The target was a histidine kinase from Betaproteobacteria, and the sequence used may represent a single domain.

Target sequence: MAIGFYCNREVVITEPGTNVLEAAQLMRQYHVGTLVVAEKVDGIVRPKGIVTDRDLVLGVMAADLKPDTILVSDIMPDSLYTVRDEESVSETMRIMRSHGVRRILVVDWQGGLQGIVSVDDLIALLTEEMQELAKLIAREQERERATRK

Starting binder sequence: QRLSPRERRRVFAAMFAAYSESGGDPEAFFDRLDRPSPDLNPPRRRLFDQMRDALRGSEPVRRRVFGIFYELAAILRSDR

Modelled complex:
Amino acid sequence: MAIGFYCNREVVITEPGTNVLEAAQLMRQYHVGTLVVAEKVDGIVRPKGIVTDRDLVLGVMAADLKPDTILVSDIMPDSLYTVRDEESVSETMRIMRSHGVRRILVVDWQGGLQGIVSVDDLIALLTEEMQELAKLIAREQERERATRK
Amino acid sequence: QRLSPRERRRVFAAMFAAYSESGGDPEAFFDRLDRPSPDLNPPRRRLFDQMRDALRGSEPVRRRVFGIFYELAAILRSDR
């Protein structure tokens, strides 16, 4: 199955010009630890980065900076990691592992944001797939015993 | 009786923990899965036993599941 089918489409989006105080307030309001920083160009939402509550703690609070004077674009990581919505779950995991990220953005062929995949989303999906495999094997073993006399 | 998605994830987590503690060695993995576990009620125990038996009985299935666990363990160690 393509990752675009499984991704979480309920992402909280902010603009690069959002300050850190506003970003923290959005995280609190929507009960999220991650914001997608994006710009809308010609009707397409193009992601620029991800900012997390950890980024706010380490990049602003621990540095004793005033949150209303710092923009999310000033502190968000320079690297943006994406996968195409047509990629497999397995390839998405491989890309996440290779970049060392717990979250990855899903984009369409135009680079438009479709959603986000977290490691927690992957655990839930893989749990269900493992159970289906175990059921299939158990049914085959049961059928083999029933046909032997 | 059907287990909820949350309950199924507990069984998955128990198997993933056994994998992580085994370092990916099949003998150590199954030794851990064969230990008594008071943390699982009877329905969760039944699913656990079914999955353990399936993994023990099929090397191709076991290899695929260990591959998934390997990828997941690496992702979970990420700081980002």

All structures and changes in binding described here were predicted by computation, and none was confirmed by measurement.

## Variant 1

According to the model, M51->W in binder helix 3 likely enhanced binding by a wide margin. Methionine had rested against target M130 and A134, and tryptophan reached these and Q131 as well. Its broad ring plausibly covered this helical surface more fully, although binder R8 and L47 lost interactions with Q131 and binder F12 lost M130. This variant became the parent sequence.

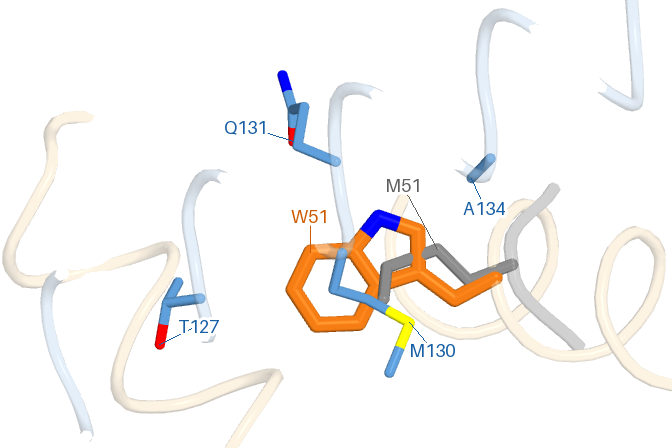
M51->W beside target M130, Q131 and A134, with the old side chain in gray, the new one in orange and target residues in blue. In every panel, a dashed line is a polar contact in that particular model; only those that persist from model to model count as bonds in the text.

## Variant 2

For E71->W, I75->E and S78->Q together, the model expected binding to fall sharply. No reliable complex was obtained. In the parent, E71 in helix 4 formed a salt bridge with target R97, I75 lay against target M93, M96, R97 and V119, and loop residue S78 hydrogen-bonded to the backbone of target G100. Losing the charge pair or placing a carboxylate among nonpolar groups could each have been costly. The edits were discarded.

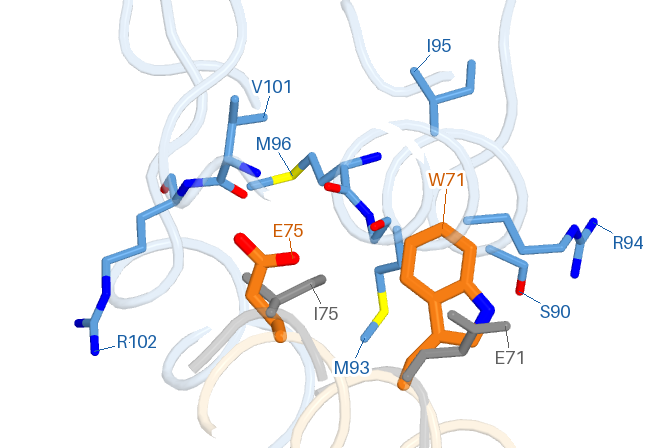
I75->E and E71->W laid onto the parent's pose, near target M93, M96 and R97.

## Variant 3

Modeled here were G57->V, R64->Y and E71->D, which together appeared to enhance binding. V57 in helix 3 met target Q141, which glycine had only grazed. In helix 4, Y64 replaced an unengaged arginine, lying against target E129 and L133 and hydrogen-bonding to E129. D71 preserved the salt bridge to target R97, while binder I68 and Y70 gained contact with target M93 and R97, respectively. Wider coverage may explain the gain, but no edit was isolated. All three entered the parent sequence.

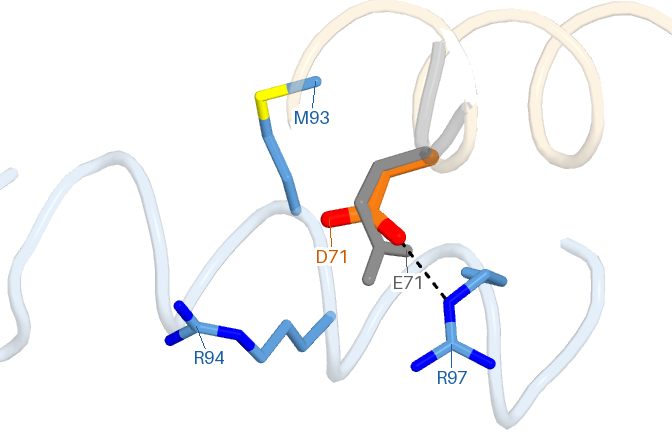
E71->D with target M93, R94 and R97.

## Variant 4

The model indicated that W51->L, A54->L and S78->E likely diminished binding severely. The binder could not be placed with confidence. The edits removed the ring covering target M130, Q131 and A134, enlarged the alanine facing target A134 and I137, and replaced the serine bonded to target G100. Lost coverage and crowding were both possible causes. The parent sequence was retained.

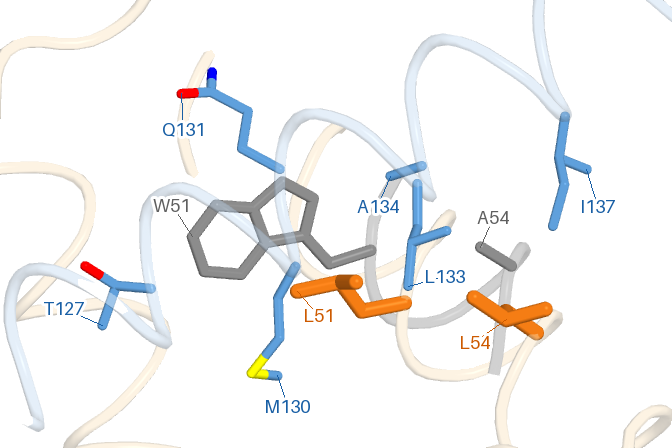
W51->L and A54->L near target M130, Q131, A134 and I137.

## Variant 5

For I68->Y in helix 4, binding was expected to hold. Tyrosine kept isoleucine's contacts with target M93 and L126 and added hydrogen bonds to target S90 and E129. These polar groups may have been served equally well by water, leaving little net gain. I68 was kept.

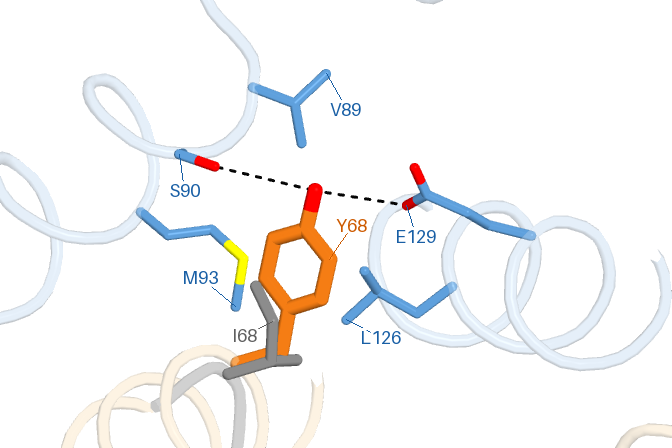
I68->Y among target S90, M93, L126 and E129.

## Variant 6

The combination of L55->V, V57->M and V65->A appeared in the model to leave binding essentially unaffected. Shortening residue 55 in helix 3 weakened its contact with target M130, which residue 65 in helix 4 only brushed in either form. M57 met target Q141 as valine had. Binder V61, Y64 and I68 lost some packing, suggesting that this region tolerated modest loosening. The edits were not adopted.

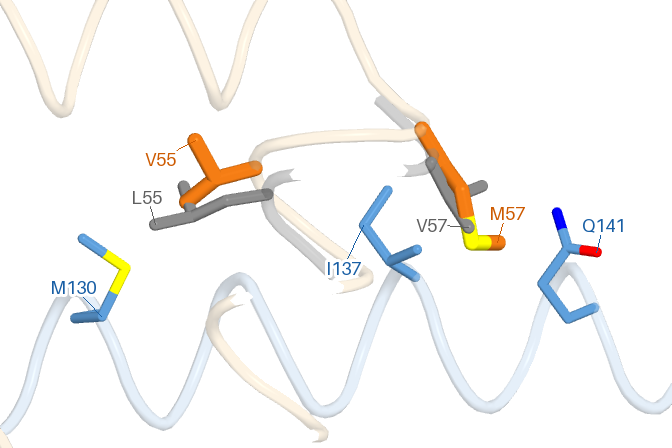
V57->M and L55->V with target M130, I137 and Q141.

## Variant 7

By the model's account, R2->N, I68->L and L76->F likely had no net effect on binding. N2, in the N-terminal loop, removed a positive charge near target K135. L68 kept target L126 but lost M93. F76 in helix 4 added target I123 while retaining V119 and a backbone hydrogen bond to target R102. Small gains and losses may have canceled, and the parent sequence stood.

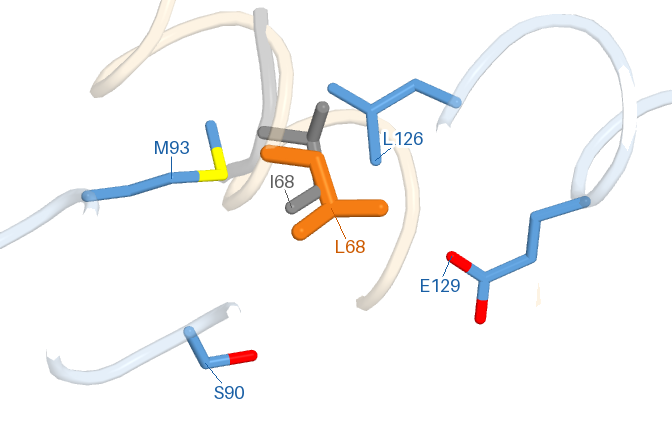
I68->L near target M93 and L126.

## Variant 8

With F12->W, A54->Q and I75->V, predicted binding fell steeply. No dependable binding arrangement emerged. In the parent, F12 in helix 1 fitted against target I123, L126 and T127, A54 faced target A134 and I137, and I75 reached target M93, M96, R97, R102 and V119. Enlarging the first two and shortening the third may have spoiled a close fit, though their contributions could not be separated. None was carried forward.

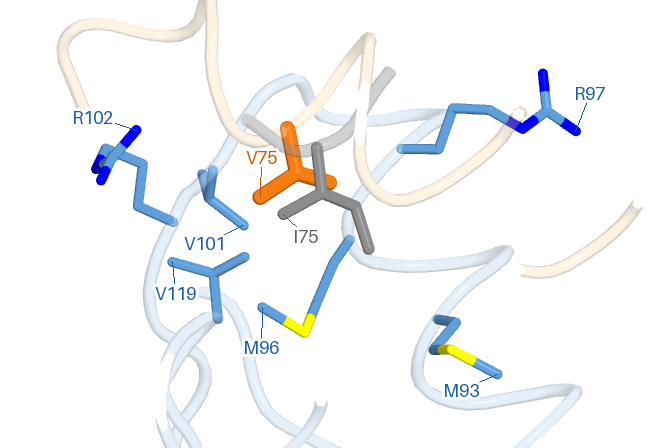
I75->V near target M93, M96, R97 and V119.

## Variant 9

The reversion W51->M was modeled alone and appeared to impair binding greatly. Methionine retained target M130 and Q131 but lost A134. Binder F12 and F69 regained contact with M130, and binder L47 with Q131, evidently without compensating. Together with variant 1, this supported the inference that the large ring suited this surface better than a slender, flexible chain. W51 was kept.

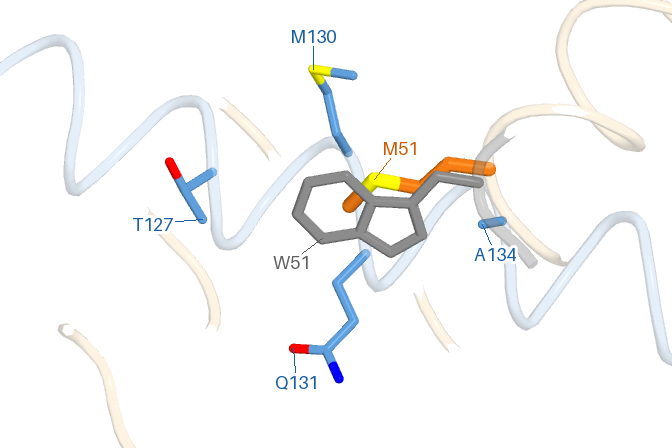
W51->M beside target M130, Q131 and A134.

## Variant 10

According to the model, L72->A in helix 4 likely diminished binding substantially. Leucine had packed against target I123, whereas alanine merely skimmed target M93. Helix 1 contacts also changed: binder R9 exchanged target A124 and T127 for I123 and a salt bridge to D120, and binder F12 lost target L126. Truncation probably left a hydrophobic gap that disturbed neighboring packing. The edit was rejected.

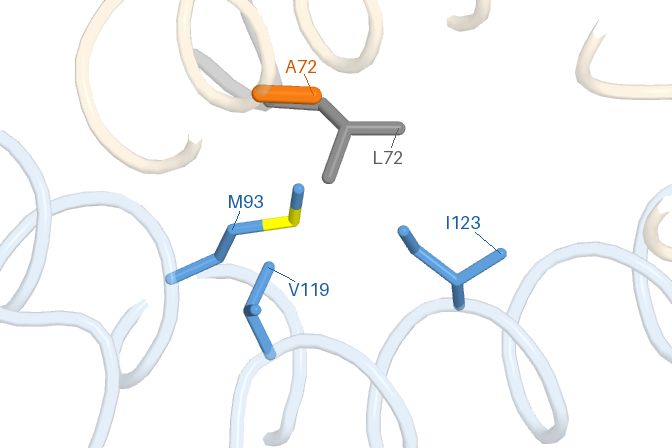
L72->A with target M93, V119 and I123.

## Variant 11

For R2->L, A54->L and S78->H, the model expected a large fall in binding. L2 made no persistent contact. L54 still met target A134 and I137, but binder W51 lost A134 and binder S58 and V61 lost I137, as though the larger side chain held the helices apart. H78 kept the backbone bond to target R102 but lost V101 and serine's hydrogen bond to G100. Either disruption could have contributed, and the parent sequence was unchanged.

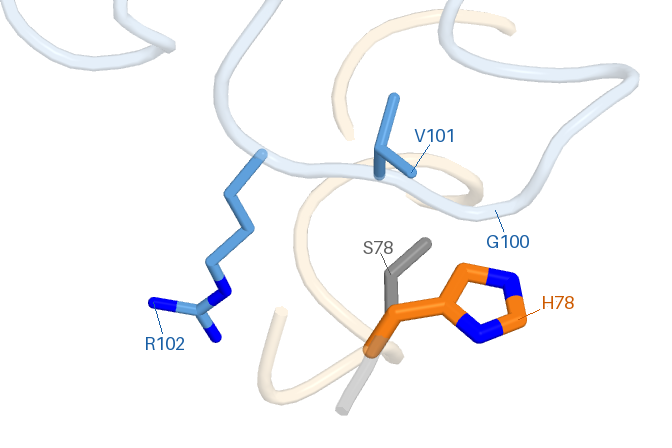
S78->H beside target G100, V101 and R102.

## Variant 12

Modeled together, P5->D, R8->L and I75->A appeared to impair binding severely. The resulting complex was too uncertain to interpret. In helix 1, D5 placed an acid near target E128, which proline had scarcely reached, while L8 removed the salt bridge to that residue. A75 eliminated most of the side chain that had met target M93, M96 and V119. Both charge and packing may have suffered. The edits were dropped.

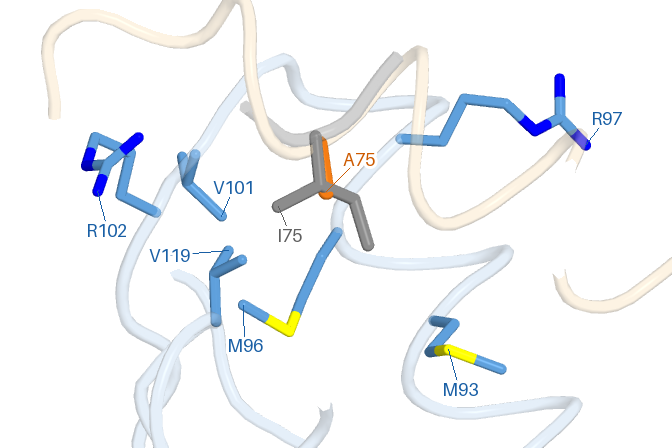
I75->A near target M93, M96, R97 and V119.

## Variant 13

The model indicated that R9->Q in helix 1 likely had no effect on binding. Glutamine lay against target A124 and T127 just as arginine had, suggesting that the flexible stem mattered more than the positive charge. R9 remained in the parent sequence.

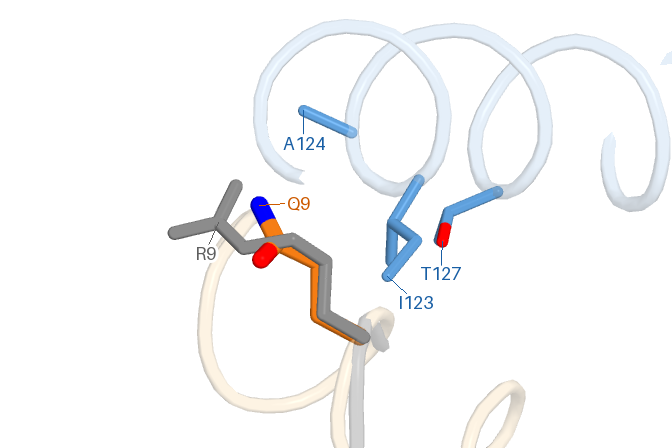
R9->Q with target I123, A124 and T127.

## Variant 14

For R8->K in helix 1, the model expected binding to hold. Lysine preserved the salt bridge to target E128 and hydrogen-bonded to target Q131, against which arginine had rested. Either long, positively charged side chain seemed adequate here. The edit was not carried forward.

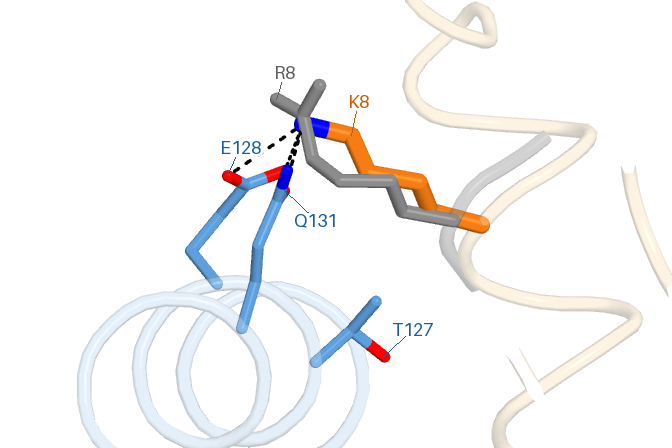
R8->K with target T127, E128 and Q131.

## Variant 15

The edit modeled here was R9->F, and it appeared to impair binding strongly. Phenylalanine contacted target I123 in place of A124 and T127. Binder F12 and F69 gained target M130, but binder A54 lost target A134 and binder S58 lost target I137. Since glutamine had been tolerated, the rigid ring was a likelier cause than the lost charge, perhaps by shifting the binder's seating. R9 was retained.

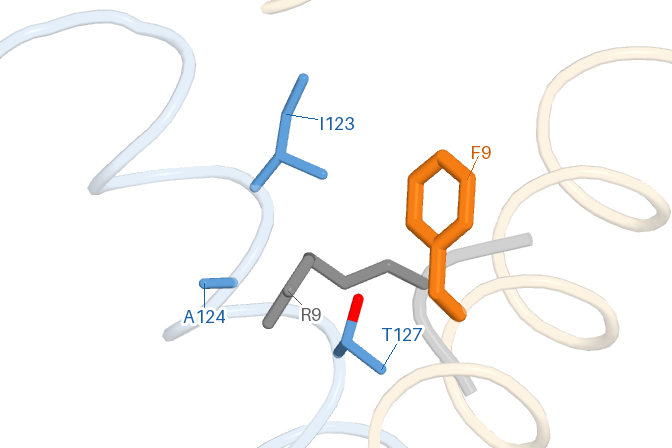
R9->F with target I123, A124 and T127.

## Variant 16

By the model's account, Q50->N, A54->L and R80->Y likely diminished binding considerably. N50 in helix 3 lost a marginal contact with target A134. L54 shifted from target A134 to L133, while binder S58 and V61 again lost target I137, consistent with crowding. At the C terminus, Y80 traded arginine's packing against target V101 for glancing contacts in that vicinity. No single edit could be blamed, and none was kept.

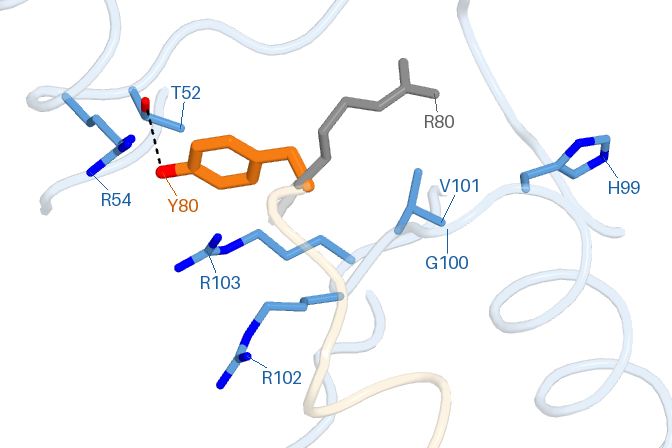
R80->Y near target T52, R54, G100, V101, R102 and R103.

## Variant 17

With R8->Q, A54->G and R80->Y, binding was expected to fall markedly. Q8 lost the salt bridge to target E128. G54 lost target A134 and hardly reached I137, and glycine may also have destabilized helix 3. Y80 met target P77 and V101 and formed a backbone hydrogen bond with target R102, which made the losses at positions 8 and 54 the more plausible, though unproven, causes. The parent sequence stood.

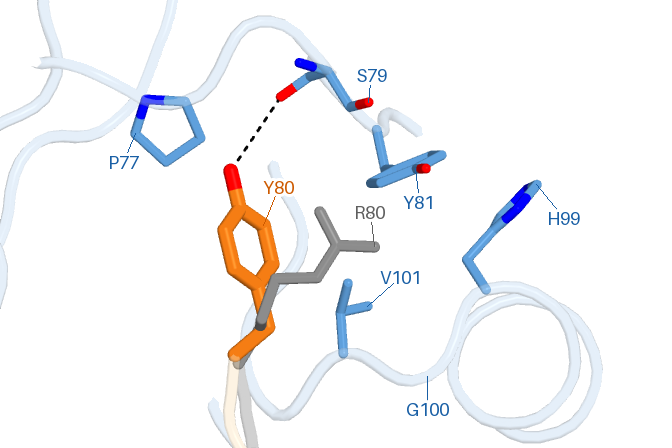
R80->Y near target P77, S79, Y81 and V101.

## Variant 18

When modeled, A13->L in helix 1 appeared to leave binding unaffected. Leucine reached target I123, whereas alanine had made no lasting contact. Binder F12 and L72 already covered I123, so further nonpolar contact may have added little. A13 was kept.

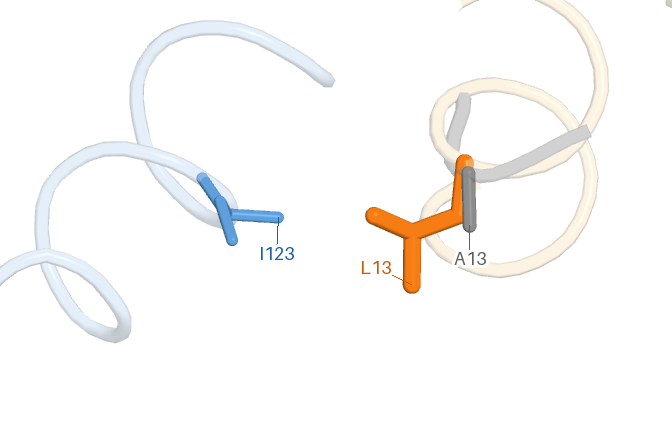
A13->L beside target I123.

## Variant 19

According to the model, R44->Q in helix 3 likely had no effect on binding. Neither side chain engaged the target consistently, as would be expected of a position outside the interface. The edit was not adopted.

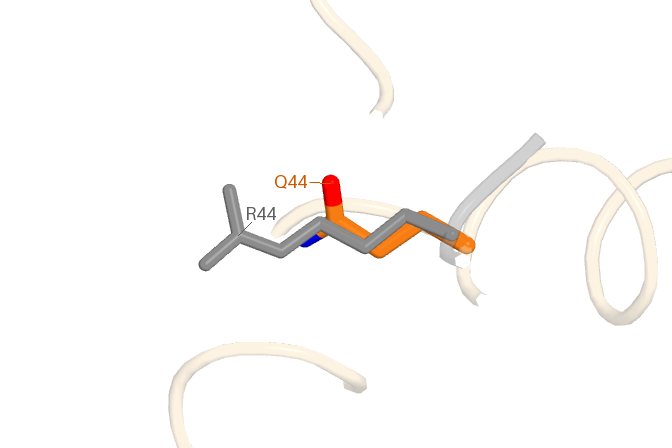
R44->Q, with no target residue close enough to be drawn.

## Final design and target preferences

The best design was variant 3, which carried M51->W, G57->V, R64->Y and E71->D. Its interface was modeled with confidence, and its predicted binding far exceeded that of the starting design.

Final binder sequence: QRLSPRERRRVFAAMFAAYSESGGDPEAFFDRLDRPSPDLNPPRRRLFDQWRDALRVSEPVRRYVFGIFYDLAAILRSDR

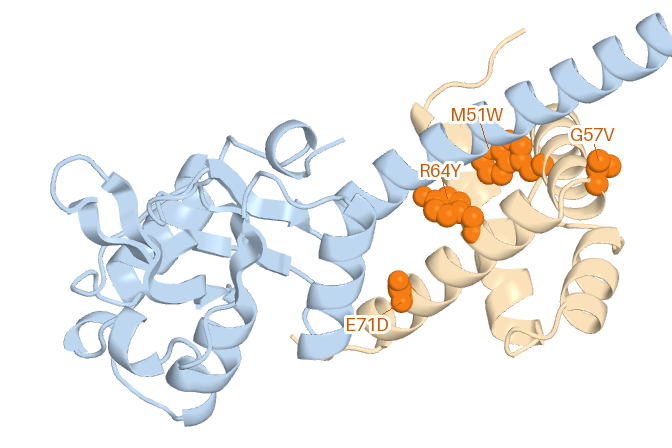
The final complex, with the target in pale blue, the binder in pale orange and side chains differing from the start as orange spheres.

The predictions favored close nonpolar packing along the target helices. Single edits gave the clearest support for tryptophan at binder position 51, over target M130, Q131 and A134, and for leucine at 72, against target I123. Position 9 accepted flexible arginine or glutamine, but not phenylalanine. Position 8 accepted arginine or lysine opposite target E128.

Combined edits suggested, less firmly, keeping binder F12 against target I123, L126 and T127, A54 against target A134 and I137, I75 against target M93, M96 and V119, and S78 beside the target G100–R102 loop. Every variant altering these residues was predicted to bind much more weakly, but each carried other edits. V57 near target Q141, Y64 near target E129 and L133, and D71 paired with target R97 were favored as a group.

Overall, the predictions argued against shrinking residues 51, 72 or 75, resizing residue 54, enlarging residue 78, or removing the charges opposite target E128 and R97. Extra contacts from binder positions 13 and 68 brought no predicted advantage.